The binder in this exercise covers a mixed surface on a polymerase nucleotidyl transferase domain-containing protein from an Aerophobetes bacterium: a largely hydrophobic helical stretch, the strands beside it and an acidic loop. The binder is a nanobody, with variable loops CDR1, CDR2 and CDR3 on a supporting framework. Every structure and binding effect described here comes from calculation, not from experiment.

Target: MKKKNAISKYLTPNELKALDTLVAKINKMWRGAKFKLFGSKVTGRFDEESDIDVLVLLPCKVTREIENRIVDMVFYINLQFGANISALIFSDEEWNNSPVSVLPIHYFIEKEGISL

Starting nanobody: EVQLVESGGGLVQPGGSLRLSCAASGVTYSTSDMGWFRQAPGKGREFVATHLLYRRRWRTNYADSVKGRFTISRDNAGNSVYLQMNSLRAEDTAVYYCLFNELYGFSYHDYELYWGQGTQVTVSS

The two are predicted to dock like this:
Amino acid sequence: MKKKNAISKYLTPNELKALDTLVAKINKMWRGAKFKLFGSKVTGRFDEESDIDVLVLLPCKVTREIENRIVDMVFYINLQFGANISALIFSDEEWNNSPVSVLPIHYFIEKEGISL
Amino acid sequence: EVQLVESGGGLVQPGGSLRLSCAASGVTYSTSDMGWFRQAPGKGREFVATHLLYRRRWRTNYADSVKGRFTISRDNAGNSVYLQMNSLRAEDTAVYYCLFNELYGFSYHDYELYWGQGTQVTVSS
């Protein structure tokens, strides 16, 4: 992962391992996936209950089956590491085009997020 | 059926101020995400500001061209959004559209998107 010093400022070593594991698993299944960290773990406005919010951009269309597989990966990684990763999943094409590209969530993540 | 009614546009001199309002009616969920876009003649519609609820915290974001001059806000009921525009410049001349993003079950994949009909802002001497 790029920029580990900036990312690790608000993440524990265990949270970093969980995140690295998720990124590696998704990239193995879908090469060319992109990731952005956003939310409280970027701004530092968090508590013990704060999730690790991750945007996952896939190089293919996101079917219900693909989404379920990623949700399952996140669940088992959270269990394994005691982490609270929350994934928001889109295809890269969907994310960068209307209507998704005009949604408030799009501007929130693009303005505040950190590419992994 | 959701309806968005924009108001507050008009003619103003450079350096002046306007406050735009957008009232949503027919909504089923009062914590929906809202925003403002604008379109100058002959140009595409561009982002101005957003106001969204994410994990029980309000988030605002602005286009770089308006940051520090424009402020987005919403009423306590969450069905109206405002855009306070200060230090207006000629390049702010555009039709301003409000956007209302209604989410079903808090899903960003299951939503409705509504646009207002627009209100003209003209900044001219």

Residues are numbered sequentially along each chain, not by an antibody scheme. Each step mutates the nanobody and is compared with the baseline, the best design up to that point.

## Step 1: CDR2 and CDR3

What happens with R57I and R59H in CDR2, plus Y111S in CDR3?

Prediction: The set is predicted to impair binding severely. In the baseline, Arg57 only grazes the target's Arg45 and Asp47, Arg59 rests on target Phe108, and Tyr111 lies against target Leu103. Serine probably covers that leucine poorly, but the variant has no reliable bound structure, so the cause is uncertain. The baseline stays.

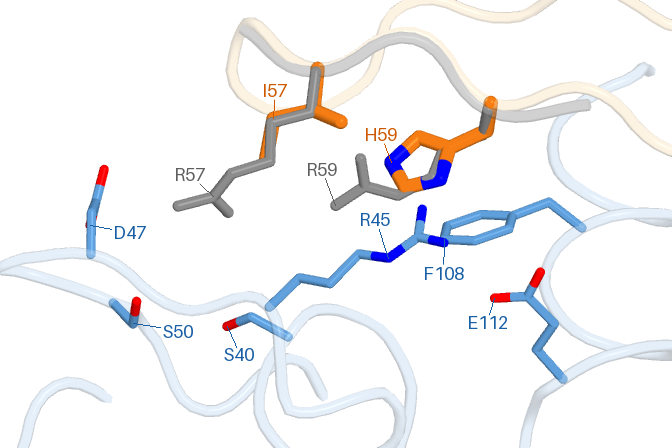
R59H and R57I near target Arg45, Asp47 and Phe108, with old side chains in gray, new ones in orange and target residues in blue. In every panel, a dashed line is a polar contact in that particular model; the discussion ignores those that don't recur across predictions.

## Step 2: CDR3

How does the design respond to Y108H and Y111Q?

Prediction: The calculation strongly disfavors the pair. The original tyrosines cover hydrophobic target residues, Tyr108 on Leu88 and Ile105 and Tyr111 on Leu103. Both replacements are smaller and more polar, and no dependable binding position emerges to show which matters. Neither is kept.

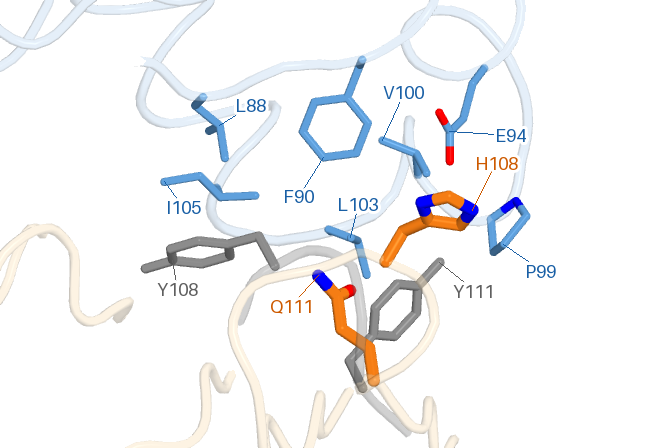
Y108H and Y111Q, overlaid on the baseline pose, near target Leu88, Leu103 and Ile105.

## Step 3: CDR1 and CDR3

What follows from D33F in CDR1 and H109I in CDR3?

Prediction: They are predicted to destabilize the complex greatly. Baseline Asp33 touches target Pro104, while His109 meets target Phe90 and hydrogen-bonds to the backbone of target Ile89. Isoleucine's side chain cannot make that bond, and phenylalanine may crowd the proline, though the variant cannot be placed with confidence. Both are discarded.

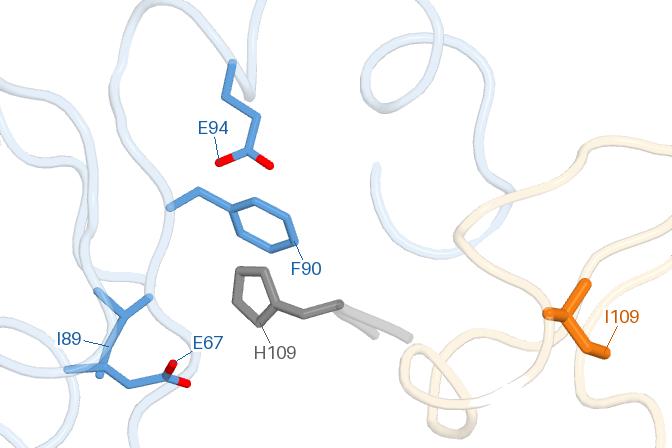
H109I, overlaid on the baseline pose, near target Ile89 and Phe90.

## Step 4: CDR2 and CDR3

What is the effect of R59L in CDR2 with Y108I in CDR3?

Prediction: Binding is predicted to weaken sharply. The mutations replace Arg59, which lies on target Phe108, and Tyr108, which lies on target Leu88 and Ile105. Aliphatic side chains might seem suited to these partners, but no trustworthy complex results, and the contacts do not explain why. The baseline is unchanged.

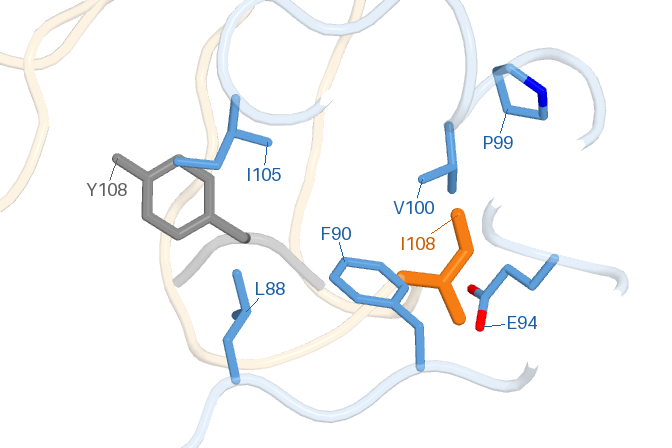
Y108I, overlaid on the baseline pose, near target Leu88, Phe90 and Ile105.

## Step 5: CDR2

How do T50M and R55N fare?

Prediction: This pair is heavily disfavored by the calculation. Baseline Thr50 sits against target Pro104 and Tyr107. Arg55 forms salt bridges with target Asp51 and Asp53 and a hydrogen bond with target Ser86. Short, neutral asparagine cannot supply that charge, a plausible cost, although the variant's pose is unresolved and methionine may contribute. Neither goes forward.

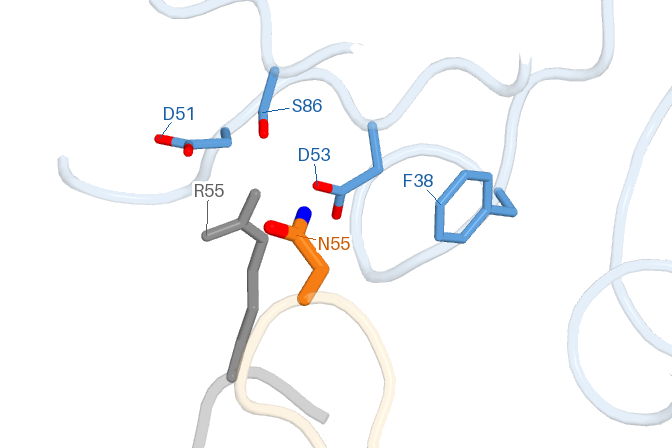
R55N, overlaid on the baseline pose, near target Asp51, Asp53 and Ser86.

## Step 6: CDR2

What comes of introducing T50D and R57E?

Prediction: The mutations are predicted to impair binding greatly. Aspartate replaces a threonine nestled against target Pro104 and Tyr107, and glutamate reverses a charge near target Asp47. Burial of one charge and repulsion of the other are possible reasons, with no reliable structure to confirm them. The baseline stands.

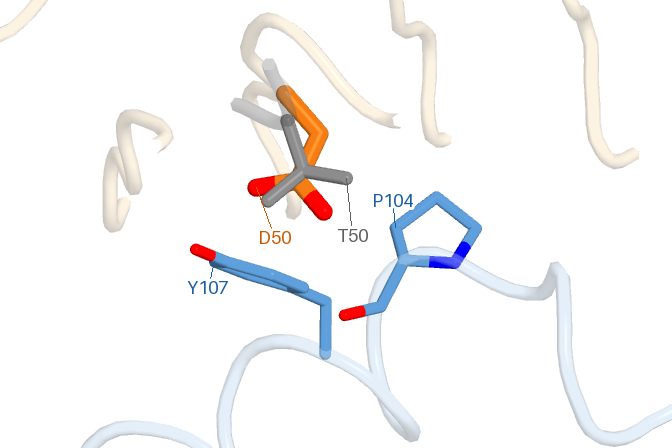
T50D beside target Pro104 and Tyr107.

## Step 7: CDR3

What do N101V, L103Y and Y111F do together?

Prediction: They are predicted to strengthen binding. Asn101 touches target Pro104, and its replacement, Val101, also reaches target Leu103. The binder's own Leu103 has no lasting contact, whereas Tyr103 meets that same target leucine. Phe111 keeps the tyrosine's contact there and adds target Pro99 and Val100.

A few contacts fade elsewhere, including binder Leu113 with target Leu103. Broader nonpolar cover of the helical stretch probably outweighs them, though no single mutation can be credited. All three enter the baseline.

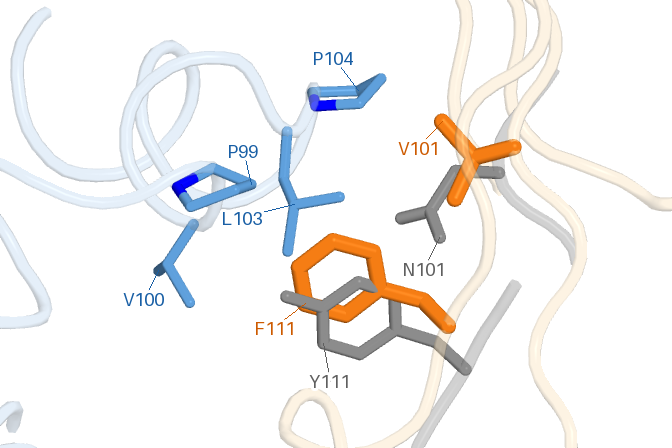
Y111F and N101V near target Pro99, Val100, Leu103 and Pro104.

## Step 8: CDR2

Where do Y54K and R55Q leave the design?

Prediction: A large destabilization of the complex is predicted. Baseline Tyr54 lies against the target's Phe38, Ile105 and Phe108 and hydrogen-bonds to its Asp53, while Arg55 now pairs with target Glu49, Asp51 and Asp53. The variant gives no credible pose, which suggests that a lysine at 54 cannot stand in for both the ring and the neighboring charge. Both mutations are dropped.

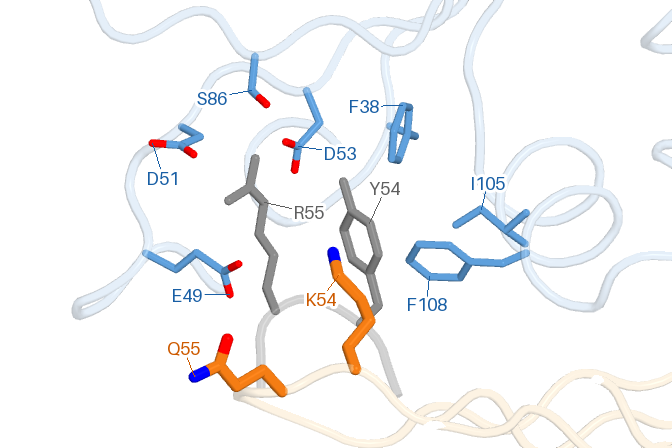
Y54K and R55Q, overlaid on the baseline pose, near target Phe38, Asp51, Asp53 and Phe108.

## Step 9: CDR2 and CDR3

What results from Y54D and R57K in CDR2, with Y103T in CDR3?

Prediction: The calculation disfavors the set by a wide margin. Aspartate replaces the ring at 54 with a negative charge near target Asp53, probably a poor match. Also replaced are Arg57, now salt-bridged to target Asp47, and Tyr103, which touches target Leu103. The new contacts cannot be modelled reliably, and the baseline stays.

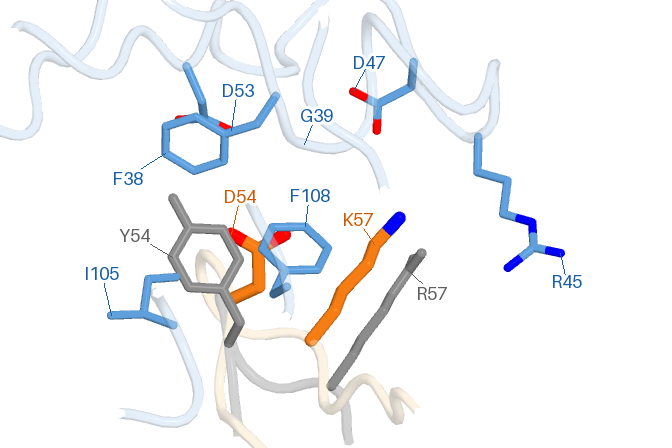
Y54D and R57K near target Phe38, Asp47, Asp53 and Phe108.

## Step 10: CDR2

How does the complex respond to L52W and R55K?

Prediction: The pair is predicted to stabilize it. Trp52 meets the same target residues as the leucine, Pro104, Ile105 and Phe108, and its larger ring may fill the space better. Lys55 retains the salt bridges to target Glu49, Asp51 and Asp53 but gives up the bond to target Ser86.

In the framework, Asn61 and Tyr62 gain hydrogen bonds to the target's Pro104 backbone and Tyr107, respectively, while binder Phe37 leaves that tyrosine. Both mutations join the baseline.

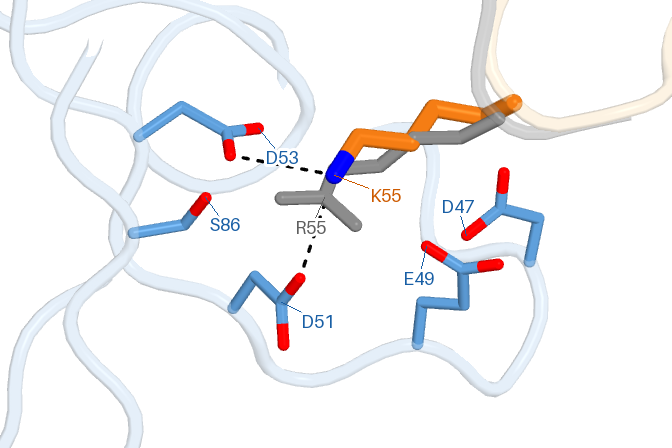
R55K near target Glu49, Asp51, Asp53 and Ser86.

## Step 11: CDR2 and CDR3

What about T50S in CDR2, with Y108R and L113F in CDR3?

Prediction: These are predicted to weaken binding. Ser50 still touches target Pro104. Arg108 trades the tyrosine's contacts with target Leu88, Leu103 and Ile105 for target Phe90 and a salt bridge to target Glu67. Phe113 meets target Pro99 where leucine met target Val102. The new salt bridge apparently does not repay the combined changes, and none is retained.

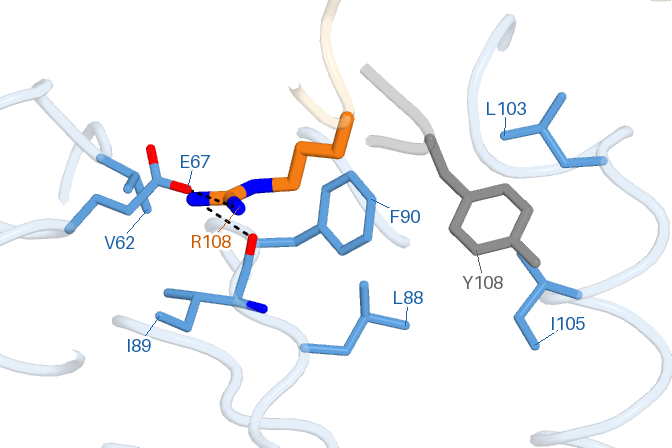
Y108R near target Glu67, Leu88, Phe90 and Ile105.

## Step 12: CDR2 and CDR3

How does R57K in CDR2 combine with Y103M and Y108D in CDR3?

Prediction: The combination is predicted to impair binding severely. Lys57 stays by target Asp47, and Met103 by target Leu103. Asp108 leaves the tyrosine's hydrophobic partners, touches target Phe90 and bonds to the backbone at target Ile89 and Ser91, but it sits close to target Glu94. That repulsion may be costly, as may binder His109 losing its hold on the strand, despite new polar contacts elsewhere in CDR3. The baseline remains.

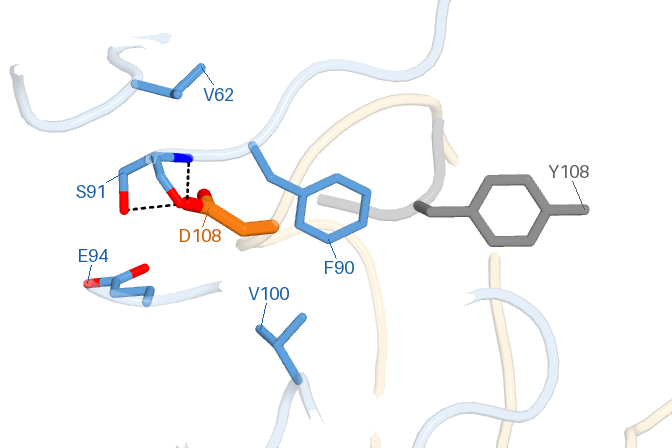
Y108D near target Phe90, Ser91 and Glu94, with the baseline binder overlaid on the new pose.

## Step 13: CDR2 and CDR3

What is the outcome of K55R in CDR2 and L99Q in CDR3?

Prediction: Binding is predicted to stay about the same. Arg55 keeps the lysine's salt bridges and regains target Ser86. Gln99 swaps leucine's nonpolar contact with target Val102 for a hydrogen bond to its backbone, and binder Trp115 loses that valine. Either positive residue seems acceptable at 55, hinting that tryptophan drove the gain in step 10, although offsetting effects are possible. The baseline keeps Lys55 and Leu99.

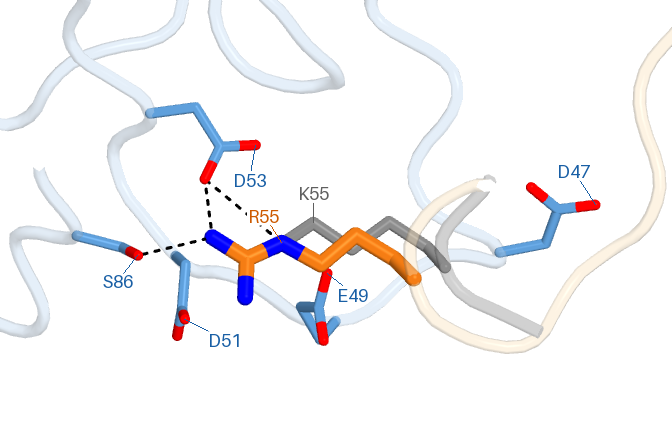
K55R near target Glu49, Asp51, Asp53 and Ser86.

## Step 14: CDR2 and CDR3

What changes with Y54F in CDR2 and Y108N in CDR3?

Prediction: The pair is favored by the calculation. Phe54 loses the hydrogen bond to target Asp53 but stays against target Phe38, Ile105 and Phe108, so the ring seems more important than the hydroxyl. Asn108 leaves target Leu103 and Ile105, keeps Leu88, adds Phe90 and takes over from binder His109 in bonding to the target's Ile89 backbone.

Binder Ser107 gains a hydrogen bond to target Glu67, and His109 reaches target Val62. A small, neutral amide may let CDR3 settle along the strand, though its effect is not isolated. Both mutations are carried forward.

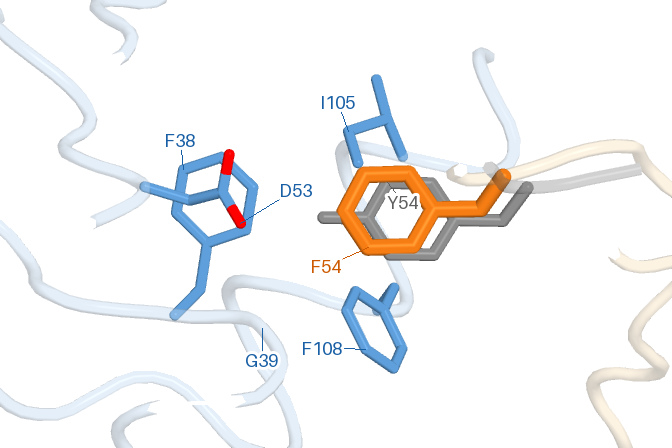
Y54F near target Phe38, Asp53, Ile105 and Phe108.

## Step 15: All three loops

What follows from D33N in CDR1, R57S in CDR2 and S107A in CDR3?

Prediction: Binding is predicted to weaken greatly. Asn33 only brushes target Pro104, which the aspartate rests against. Ser57 loses the salt bridge to target Asp47, and Ala107 the hydrogen bond to target Glu67. Binder Arg56 also parts from target Glu49. These polar contacts probably matter collectively, and the baseline is retained.

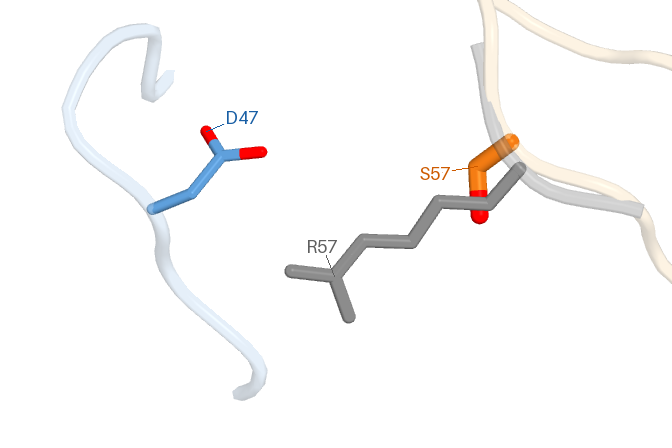
R57S beside target Asp47.

## Step 16: CDR2

How do F54I and R56Q affect the design?

Prediction: The calculation strongly disfavors them. Where phenylalanine meets target Phe38, Ile105 and Phe108, Ile54 barely reaches the last. Gln56 makes no persistent contact in place of arginine's salt bridge to target Glu49. Hydrophobic character alone seems insufficient at 54, though the lost charge may share the blame. Neither is kept.

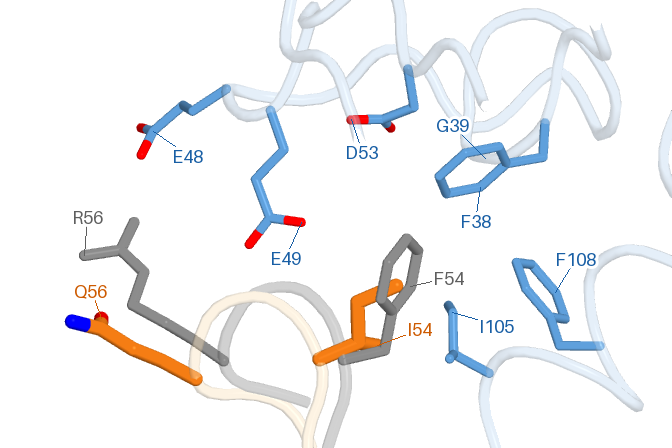
F54I and R56Q near target Phe38, Glu49, Ile105 and Phe108.

## Step 17: CDR3

What happens with N108R and F111M?

Prediction: They are predicted to destabilize the complex substantially. Arg108 keeps target Ile89 and Phe90, loses Leu88, and adds Val62 and salt bridges to Glu67 and Glu94. Met111 retains target Leu103 but not Pro99 or Val100, and binder Ser107 loses its bond to target Glu67. As in step 11, extra salt bridges seem not to offset reduced hydrophobic packing. The baseline holds.

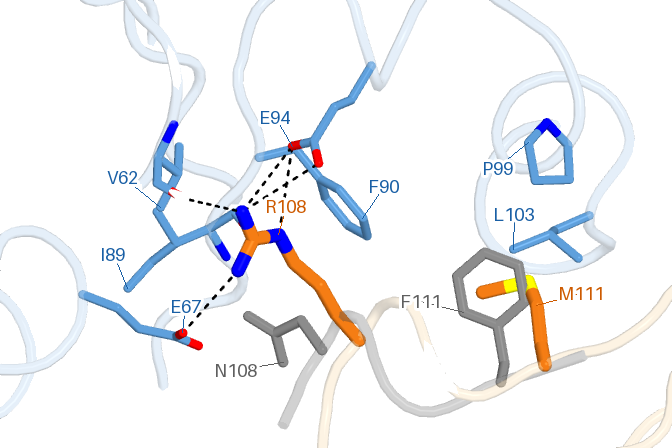
N108R and F111M near target Glu67, Phe90, Glu94, Pro99 and Leu103.

## What the target asks of a binder

The best design comes from step 14 and carries L52W, Y54F, R55K, N101V, L103Y, Y108N and Y111F. It is predicted to bind far better than the starting nanobody, with a confidently modelled interface.

Final nanobody: EVQLVESGGGLVQPGGSLRLSCAASGVTYSTSDMGWFRQAPGKGREFVATHWLFKRRWRTNYADSVKGRFTISRDNAGNSVYLQMNSLRAEDTAVYYCLFVEYYGFSNHDFELYWGQGTQVTVSS

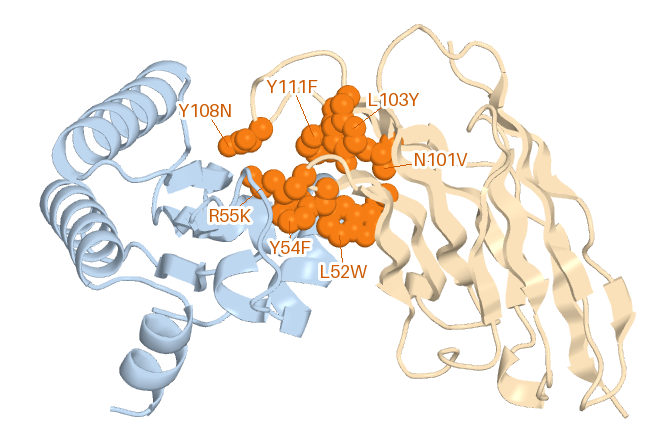
The final complex, with the target in pale blue, the binder in pale orange and side chains that differ from the start as orange spheres.

On the hydrophobic surface, the predictions favor aromatic rings: binder Trp52 on target Pro104, Ile105 and Phe108; Phe54 on target Phe38, Ile105 and Phe108; and Phe111 on target Pro99, Val100 and Leu103. Binder Val101 adds to this cover, and Phe37, Leu99, Leu113 and Trp115 surround target Val102. Binder Tyr103 has no lasting contact in the final model, so its role is unclear.

Facing the acidic patch, they favor positive charge: lysine or arginine at binder position 55 for target Asp51 and Asp53, with Arg56 for target Glu49 and Arg57 for target Asp47. Near the target's Leu88–Phe90 strand, they favor uncharged polar side chains, with Asn108 bonding to the backbone and Ser107 and His109 to target Glu67 and Glu94.

The predictions disfavor designs that remove the ring at binder position 54 or 111, neutralize 55 or 56, replace Arg57 even with lysine, or put either charge at 108. Because the mutations always came in groups, these preferences are inferences from recurring patterns.